The target is a MoaD/ThiS family protein from Myxococcia.

Target sequence: MRVGFYATLRKIVGTKYVEFPFSEEPALRQVIDAVLLAYPELSDELLDESGEFSHRIHLMVDGRSSKWLPGGLDTVVTTDQTIEFFPAVAGG

Starting nanobody, numbered sequentially along the chain: EVQLVESGGGLVQPGGSLRLSCAASGSILSIRIQAWYRQAPGKGRELVAGIFSDGGKEYADSVKGRFTISRDNAKNTLYLQMNSLRPEDTAVYYCAFIASTRRYPGARTYWGQGTLVTVSS

Modelled complex:
């Protein structure tokens, strides 16, 4: 599964795209946790003050916002899809 | 507040074993991720192993079959059993918790200061 990072997130990760292997098709919540495991410095950016996934980060599935998905972060994705993290207010 | 203290590092011969411990102090409400990372001289820090809140485990390919991550949530302690050690495993090992506390209910990453593992004949 290809995972993309933009703006300040890309600077923290050090590259735009990273491949994440999953043995089974993950929910978006599991993708977020795999990203946090690989890049623990992202916790301040990806998680809000309540410990939930931050609404200041757009999570995109094949170019479409996850907010349009009825299952939200419990939506199961396939390993051939591209998952992307965009800061909502990033200037760069 | 939350402090992580690693122990169990040392000098060991190739093929040897060590068990690392990471004890967390402070008031932890919940733990999202617990993990071990390592940094060899002149290299970047890399993931060794992690446990998710649901108990799922991940290992770096380089340590699969040799290292076992485990935890004792009653003691807020994380362990790394390292068997069949190789010179390439020489590094400073860091534990990290992504956890929430009463004072900071948003999840934060807490790091230990590291414990040195040297594998040399």
């Amino acid at each position: 599964m290809r995972v993309g990072f933009y703006a300040t997130l890309r600077k923290i990760v050090g590259t735009k795209y990273v491949e994440f292997p999953f043995s089974e098709e993950p929910a978006l919540r599991q993708v977020i946790d795999a990203v946090l495991l690989a890049y623990p410095e992202l916790s301040d950016e990806l998680l809000d003050e309540s410990g939930e996934f931050s609404h200041r980060i757009h999570l995109m599935v094949d170019g479409r916002s996850s907010k349009w998905l009825p299952g939200g972060l419990d939506t199961v994705v396939t390993t051939d899809q591209t998952i992307e993290f965009f800061p909502a207010v990033a200037g760069g | 507040e939350v402090q992580l203290v690693e122990s169990g590092g040392g000098l060991v011969q190739p093929g040897g074993s060590l068990r690392l411990s990471c004890a967390a102090s402070g008031s932890i409400l919940s733990i999202r991720i617990q993990a071990w990372y390592r940094q060899a001289p002149g290299k970047g820090r890399e993931l060794v192993a992690g446990i998710f809140s649901d108990g799922g485990k991940e290992y770096a390919d380089s340590v699969k079959g040799r290292f076992t991550i485990s935890r004792d949530n009653a003691k807020n302690t994380l362990y790394l059993q390292m068997n069949s050690l190789r010179p390439e495993d020489t590094a400073v090992y860091y534990c990290a918790f992504i956890a929430s506390t009463r004072r900071y209910p948003g999840a934060r990453t807490y790091w230990g200061q590291g414990t040195l593992v040297t594998v040399s004949s």

All structures here, and all verdicts on whether binding rises, falls or holds, are computed rather than measured.

## Trial 1: R32F

Q: What does R32F do to the interaction with the target?

A: It is predicted to loosen it greatly. In the binder's CDR1, R32 forms a salt bridge with target D33, hydrogen-bonds to the backbone of G51 and lies against L36 and L47. Phenylalanine can make neither polar link, which may be why the variant cannot be placed reliably. The starting sequence remains the working design.

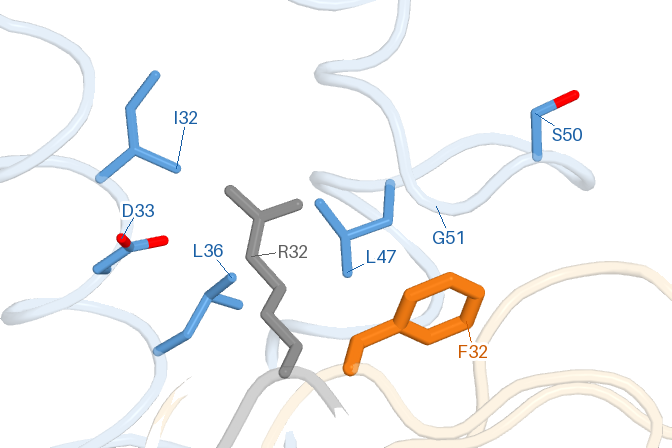
R32F near target D33, L36, L47 and G51, with the old side chain gray, the new one orange and target residues blue. Throughout, dashed lines are the polar contacts of just the one model drawn; some don't hold up in repeat predictions, and the text doesn't count them.

## Trial 2: F52Y and G106R

Q: I need a binder at least as good as the working design. Does F52Y with G106R clear that bar?

A: Yes, it roughly matches it in the prediction. In CDR2, tyrosine rests on target D33 and L37 as phenylalanine does. In CDR3, R106 keeps the backbone bond to target E49 and adds hydrogen bonds to the backbones of D44 and L47, but approaches the positive R56. Gains and costs may cancel. Neither mutation is kept.

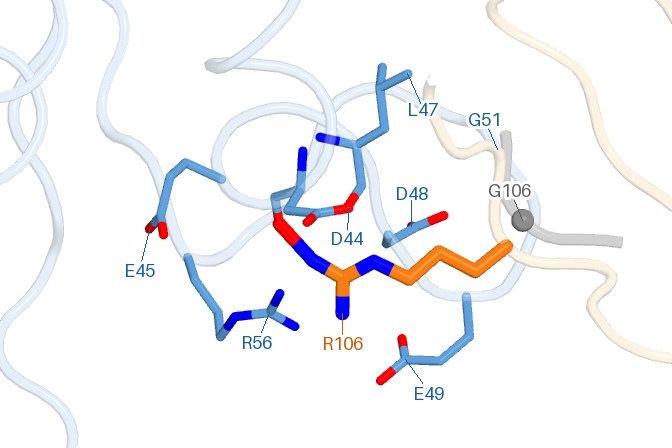
G106R beside target D44, L47, E49 and R56.

## Trial 3: G50L

Q: Does G50L weaken or strengthen binding?

A: It sharply weakens predicted binding and is dropped. G50 in CDR2 only grazes target L37, and the leucine variant has no dependable bound model. There is probably too little room here for a bulky side chain.

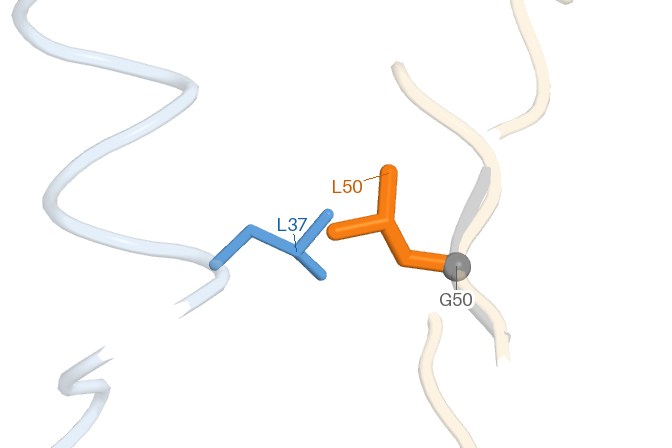
G50L laid onto the earlier design's pose, beside target L37.

## Trial 4: R103G and R108H

Q: What is your best estimate of whether R103G with R108H strengthens, weakens or preserves binding?

A: The pair strengthens it, by this estimate. Both positions lie in CDR3. Position 103 has no lasting contact with the target before or after, while 108 trades a faint touch on target S43 for a hydrogen bond to D44. That bond is a plausible cause, but neither mutation is tested alone. Both enter the working design.

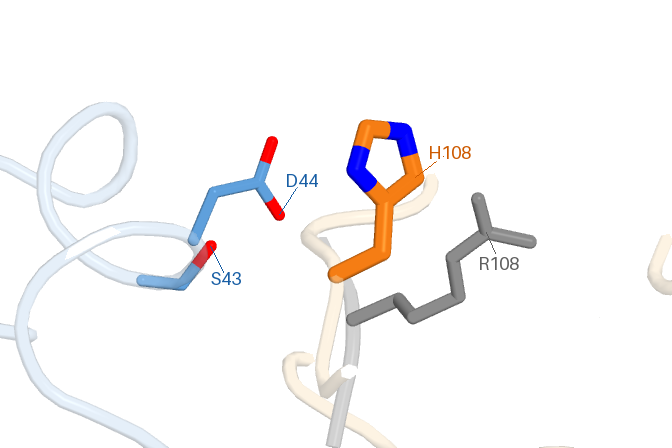
R108H beside target S43 and D44.

## Trial 5: A107W

Q: What does A107W do to the interaction?

A: It loosens the modelled interaction. A107 in CDR3 touches target L47 and shares a backbone hydrogen bond with D48. Tryptophan reaches target S50, G51 and the backbone of E49, but the D48 bond disappears, and binder R32, I33 and I98 lose contacts with target D33 or L36. The large ring seems to shift the binder's seating, and it is not kept.

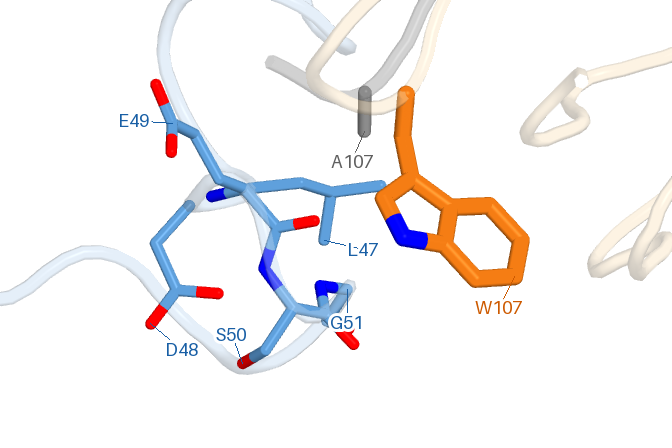
A107W against the target loop from L47 to G51.

## Trial 6: R32I

Q: Is the R32I variant at least as good as the working design?

A: No, it is predicted to fall far short. Isoleucine still touches target L47 and G51, but gives up the salt bridge to D33 and the hydrogen bond to the G51 backbone. Nonpolar contact appears to be a poor substitute for these links, so the binder keeps R32.

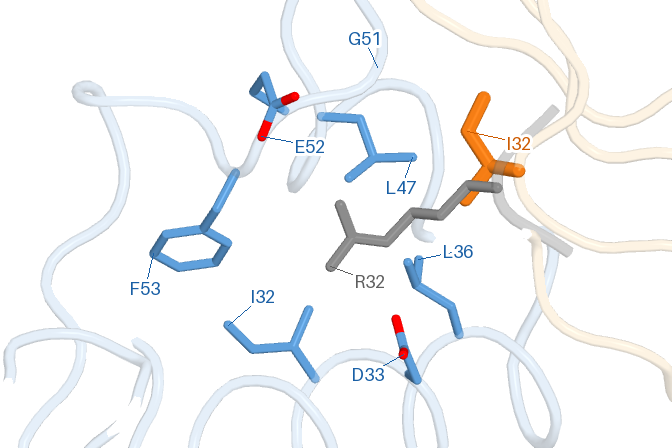
R32I near target D33, L36, L47 and G51.

## Trial 7: A35D

Q: Does A35D weaken or strengthen binding?

A: It is expected to weaken it severely. A35 in CDR1 lightly brushes target L37, and with aspartate no convincing complex emerges. Burying a negative charge beside a leucine would be costly, a likely explanation. A35 stays.

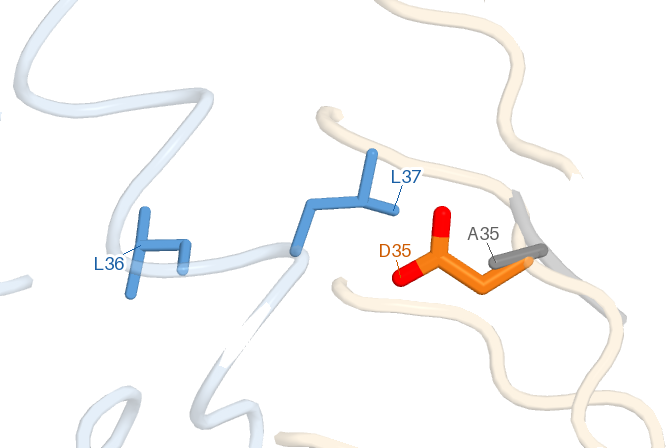
A35D laid onto the earlier design's pose, near target L36 and L37.

## Trial 8: I33V

Q: By your best estimate, does I33V strengthen, weaken or preserve binding?

A: It weakens it, by this estimate. I33 in CDR1 sits against D33, L36 and L37 on a target helix. Valine, one carbon smaller, only skims the two leucines and probably leaves the space underfilled. I33 is retained.

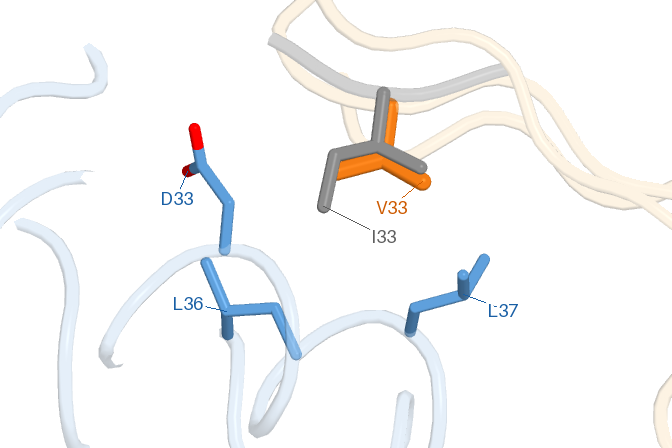
I33V facing target D33, L36 and L37.

## Trial 9: S100A

Q: What does S100A do to the interaction?

A: Nothing notable; the predicted interaction holds. S100 in CDR3 hydrogen-bonds to the backbone of target G51, whereas alanine leans on S50. Elsewhere, binder Y104 gains a hydrogen bond to target D44, and binder R32 loses touch with target L36. The serine's bond looks dispensable, but the working design is unchanged.

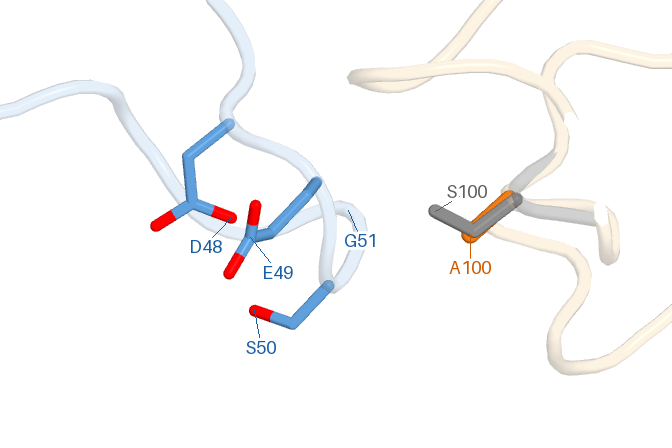
S100A beside the target loop from D48 to G51.

## Trial 10: S30T and I33Y

Q: I need to match the working design or beat it. Does S30T with I33Y clear that bar?

A: No, its computed binding falls far below it. In CDR1, S30 has only a glancing contact with target S50, while I33 fits against target D33, L36 and L37. The double variant cannot be positioned with confidence. Crowding by tyrosine is plausible, although its effect cannot be separated from that of S30T. Both are discarded.

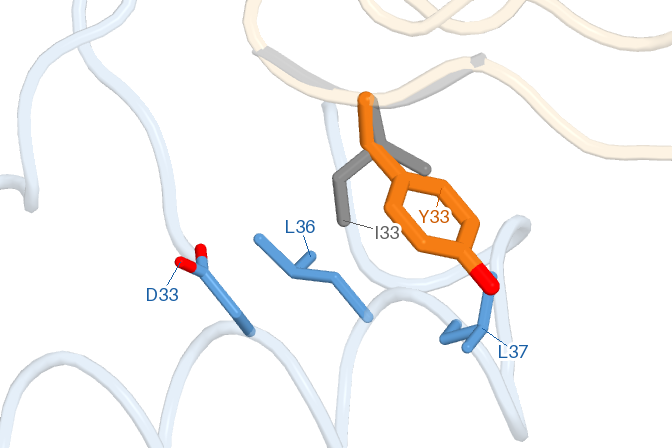
I33Y laid onto the earlier design's pose, near target D33, L36 and L37.

## Trial 11: E58Q

Q: Does E58Q weaken or strengthen binding?

A: Neither; predicted binding is about steady. Glutamate and glutamine at this CDR2 position both lie against target L37, suggesting that their shared shape matters more than charge. The working design keeps E58.

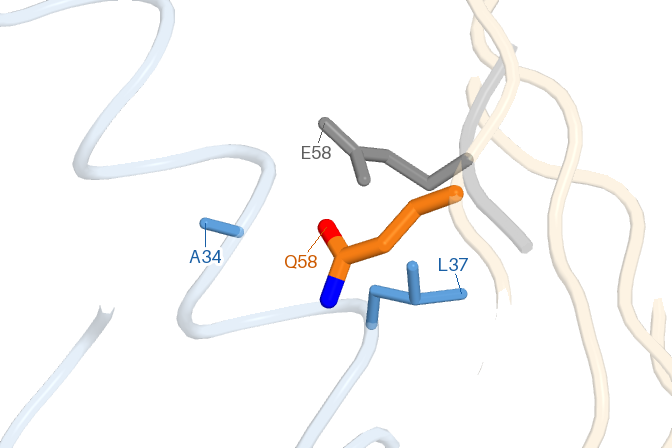
E58Q near target A34 and L37.

## Trial 12: I98Y

Q: Could you estimate whether I98Y strengthens, weakens or preserves binding?

A: It weakens it greatly, by this estimate. I98 in CDR3 nestles among target L36, P40 and S43. The tyrosine variant yields no trustworthy bound structure, perhaps because its long, rigid ring cannot fit there. The mutation is dropped.

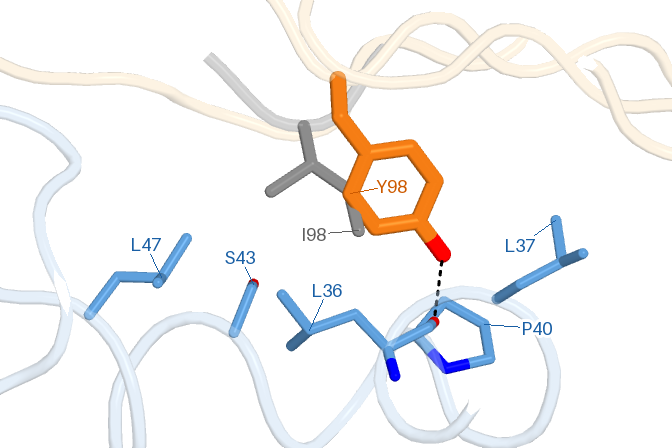
I98Y among target L36, P40 and S43.

## Trial 13: T109M

Q: What does T109M do to the interaction?

A: It loosens the computed interaction a great deal. T109 in CDR3 hydrogen-bonds to target S43 and to the backbone of P40. Methionine, lacking a hydroxyl, merely rests on P40, and binder I33 also loses contact with target D33. The site appears to need a small polar residue, and T109 stays.

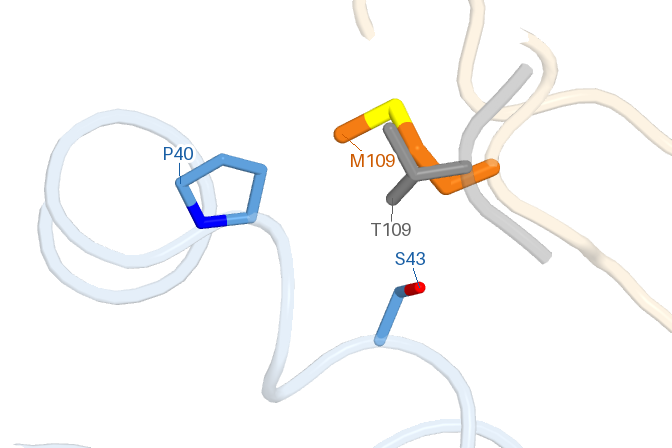
T109M beside target P40 and S43.

## Trial 14: A107G

Q: Does the A107G variant at least equal the working design?

A: Yes, and it is predicted to surpass it. Glycine gives up alanine's packing against target L47, but bonds backbone to backbone with L47 as well as D48. Losing the methyl group may let CDR3 settle closer to this loop. Binder Y104 also gains a hydrogen bond to target D44, while binder R32 and I98 lose touch with target L36 and S43, respectively. A107G is carried forward.

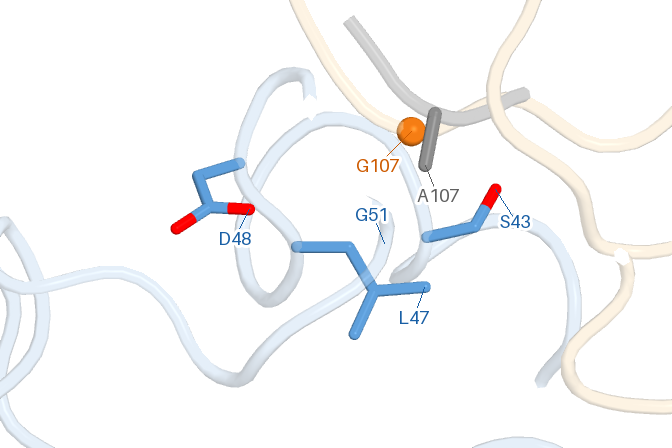
A107G beside target L47 and D48.

## Trial 15: F52Y and G107L

Q: Does F52Y with G107L weaken or strengthen binding?

A: The pair weakens modelled binding. Binder Y52 preserves the contacts with target D33 and L37. Binder L107 touches target L47 and G51, but forfeits the backbone bonds to L47 and D48, and CDR1 loses contacts with the same loop. This points toward bulk at 107, though neither mutation is isolated. Neither is kept.

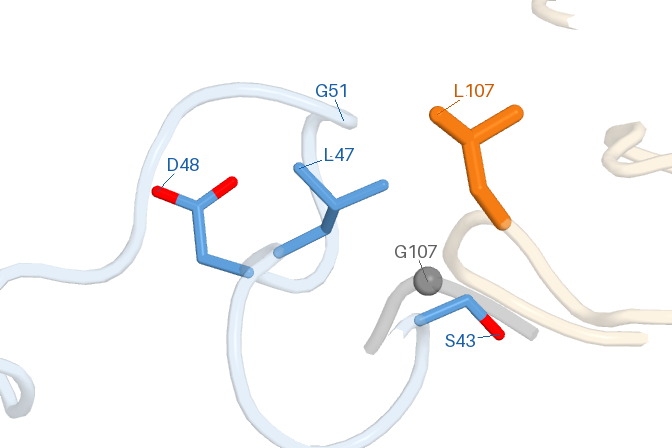
G107L near target L47, D48 and G51.

## Trial 16: G106R

Q: What is your best estimate of whether G106R alone strengthens, weakens or preserves binding?

A: It strengthens it, by this estimate. Binder G106 now only brushes target L47, D48 and E49. Arginine forms a salt bridge with target E45 and a hydrogen bond to the backbone of D44, apparently outweighing repulsion from target R56. That salt bridge is absent in trial 2, where F52Y is present and CDR3 differs, so the benefit may depend on context. G106R joins the working design.

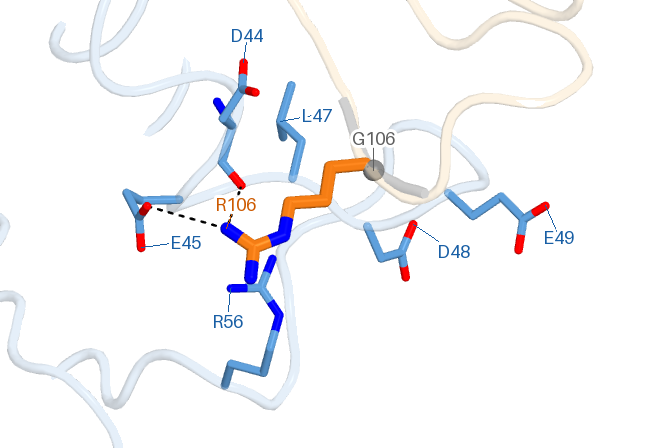
G106R beside target D44, E45 and R56.

## Trial 17: G107R and T109I

Q: What do G107R and T109I together do to the interaction?

A: They are predicted to loosen it. Binder R107 loses the backbone bonds to target L47 and D48 and scarcely reaches D44. Binder I109 still meets target P40, but without threonine's hydrogen bonds to P40 and S43. Either loss could explain the decline, despite some contacts gained elsewhere. Both mutations are set aside.

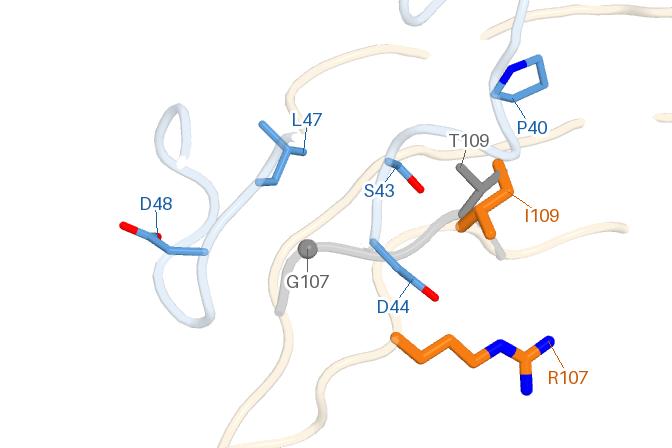
G107R and T109I near target P40, S43, D44, L47 and D48.

## Trial 18: R32M

Q: I need a binder at least as good as the working design. Does R32M clear that bar?

A: No, it misses by a wide margin in the prediction. Methionine keeps the contact with target L47 but loses the links to D33 and G51, and binder S30, S100 and Y104 lose contacts too. Removing the positive charge near target R29 does not appear to compensate. R32 stays.

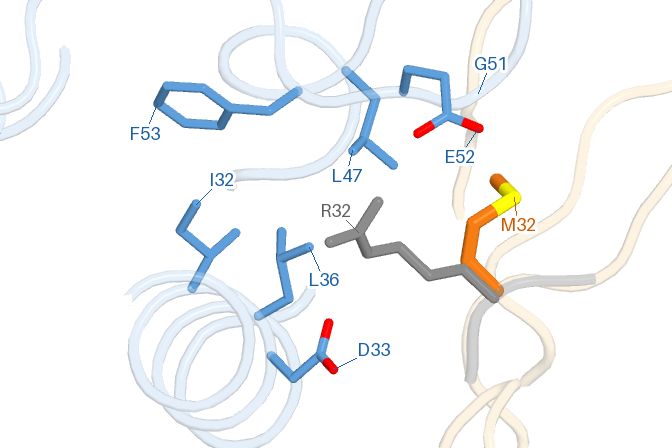
R32M near target D33, L47 and G51.

## Trial 19: I98Y

Q: Does I98Y weaken or strengthen binding now that A107G and G106R are present?

A: It again weakens predicted binding severely and is rejected. Binder I98 sits against target L36 and P40, and tyrosine again leaves no credible bound arrangement. The altered CDR3 seems to offer no more room for the ring.

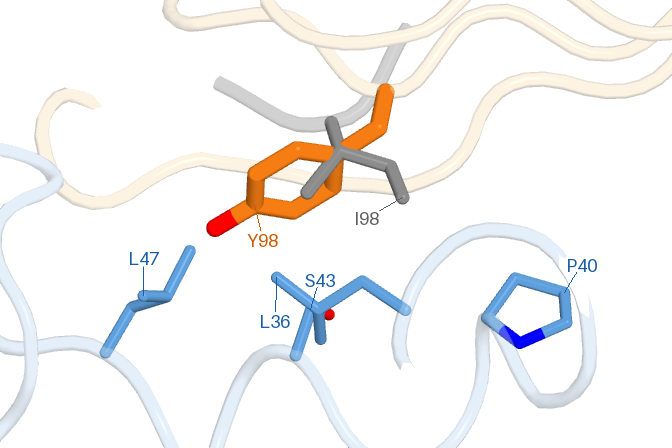
I98Y near target L36, P40, S43 and L47.

## The final design

The best design carries R103G, G106R, A107G and R108H, all in CDR3. It is predicted to bind far better than the start, with a confidently modelled interface.

Final sequence: EVQLVESGGGLVQPGGSLRLSCAASGSILSIRIQAWYRQAPGKGRELVAGIFSDGGKEYADSVKGRFTISRDNAKNTLYLQMNSLRPEDTAVYYCAFIASTRGYPRGHTYWGQGTLVTVSS

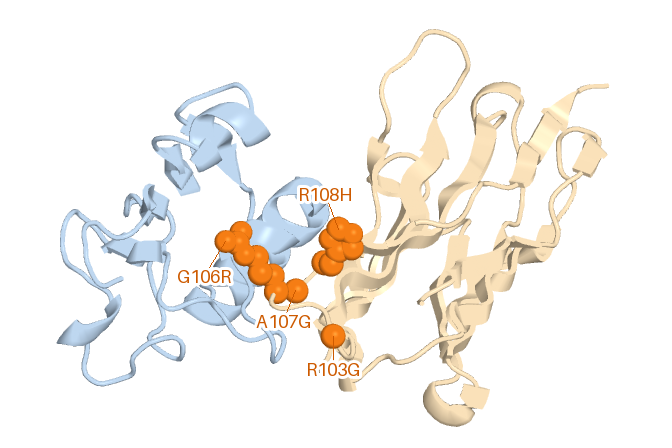
The whole final complex, with the target pale blue, the binder pale orange and the side chains that differ from the start as orange spheres.

## What this target wants from a binder

The predictions favor polar anchors around a closely fitted hydrophobic patch. Binder R32 links to target D33 and G51, and phenylalanine, isoleucine and methionine all do far worse there. Binder T109 hydrogen-bonds to target P40 and S43, a role that the nonpolar replacements do not fill.

Against the patch formed by target L36, L37 and P40, the predictions favor isoleucine at binder positions 33 and 98, and small, uncharged residues at 35 and 50. Binder Y37, L47, F52 and W111 also cover this patch, and binder R45 pairs with target E41, though none of these is tested alone.

Along the target stretch from D44 to E49, the favored CDR3 has glycine at 107 for backbone pairing and arginine at 106 to reach target E45. Binder H108 bonds to target D44, but its benefit is seen only together with R103G. E58Q and S100A make little difference.

The predictions argue against removing either polar anchor, shrinking binder I33, placing a negative charge at 35, or adding bulk at 50, 98 or 107.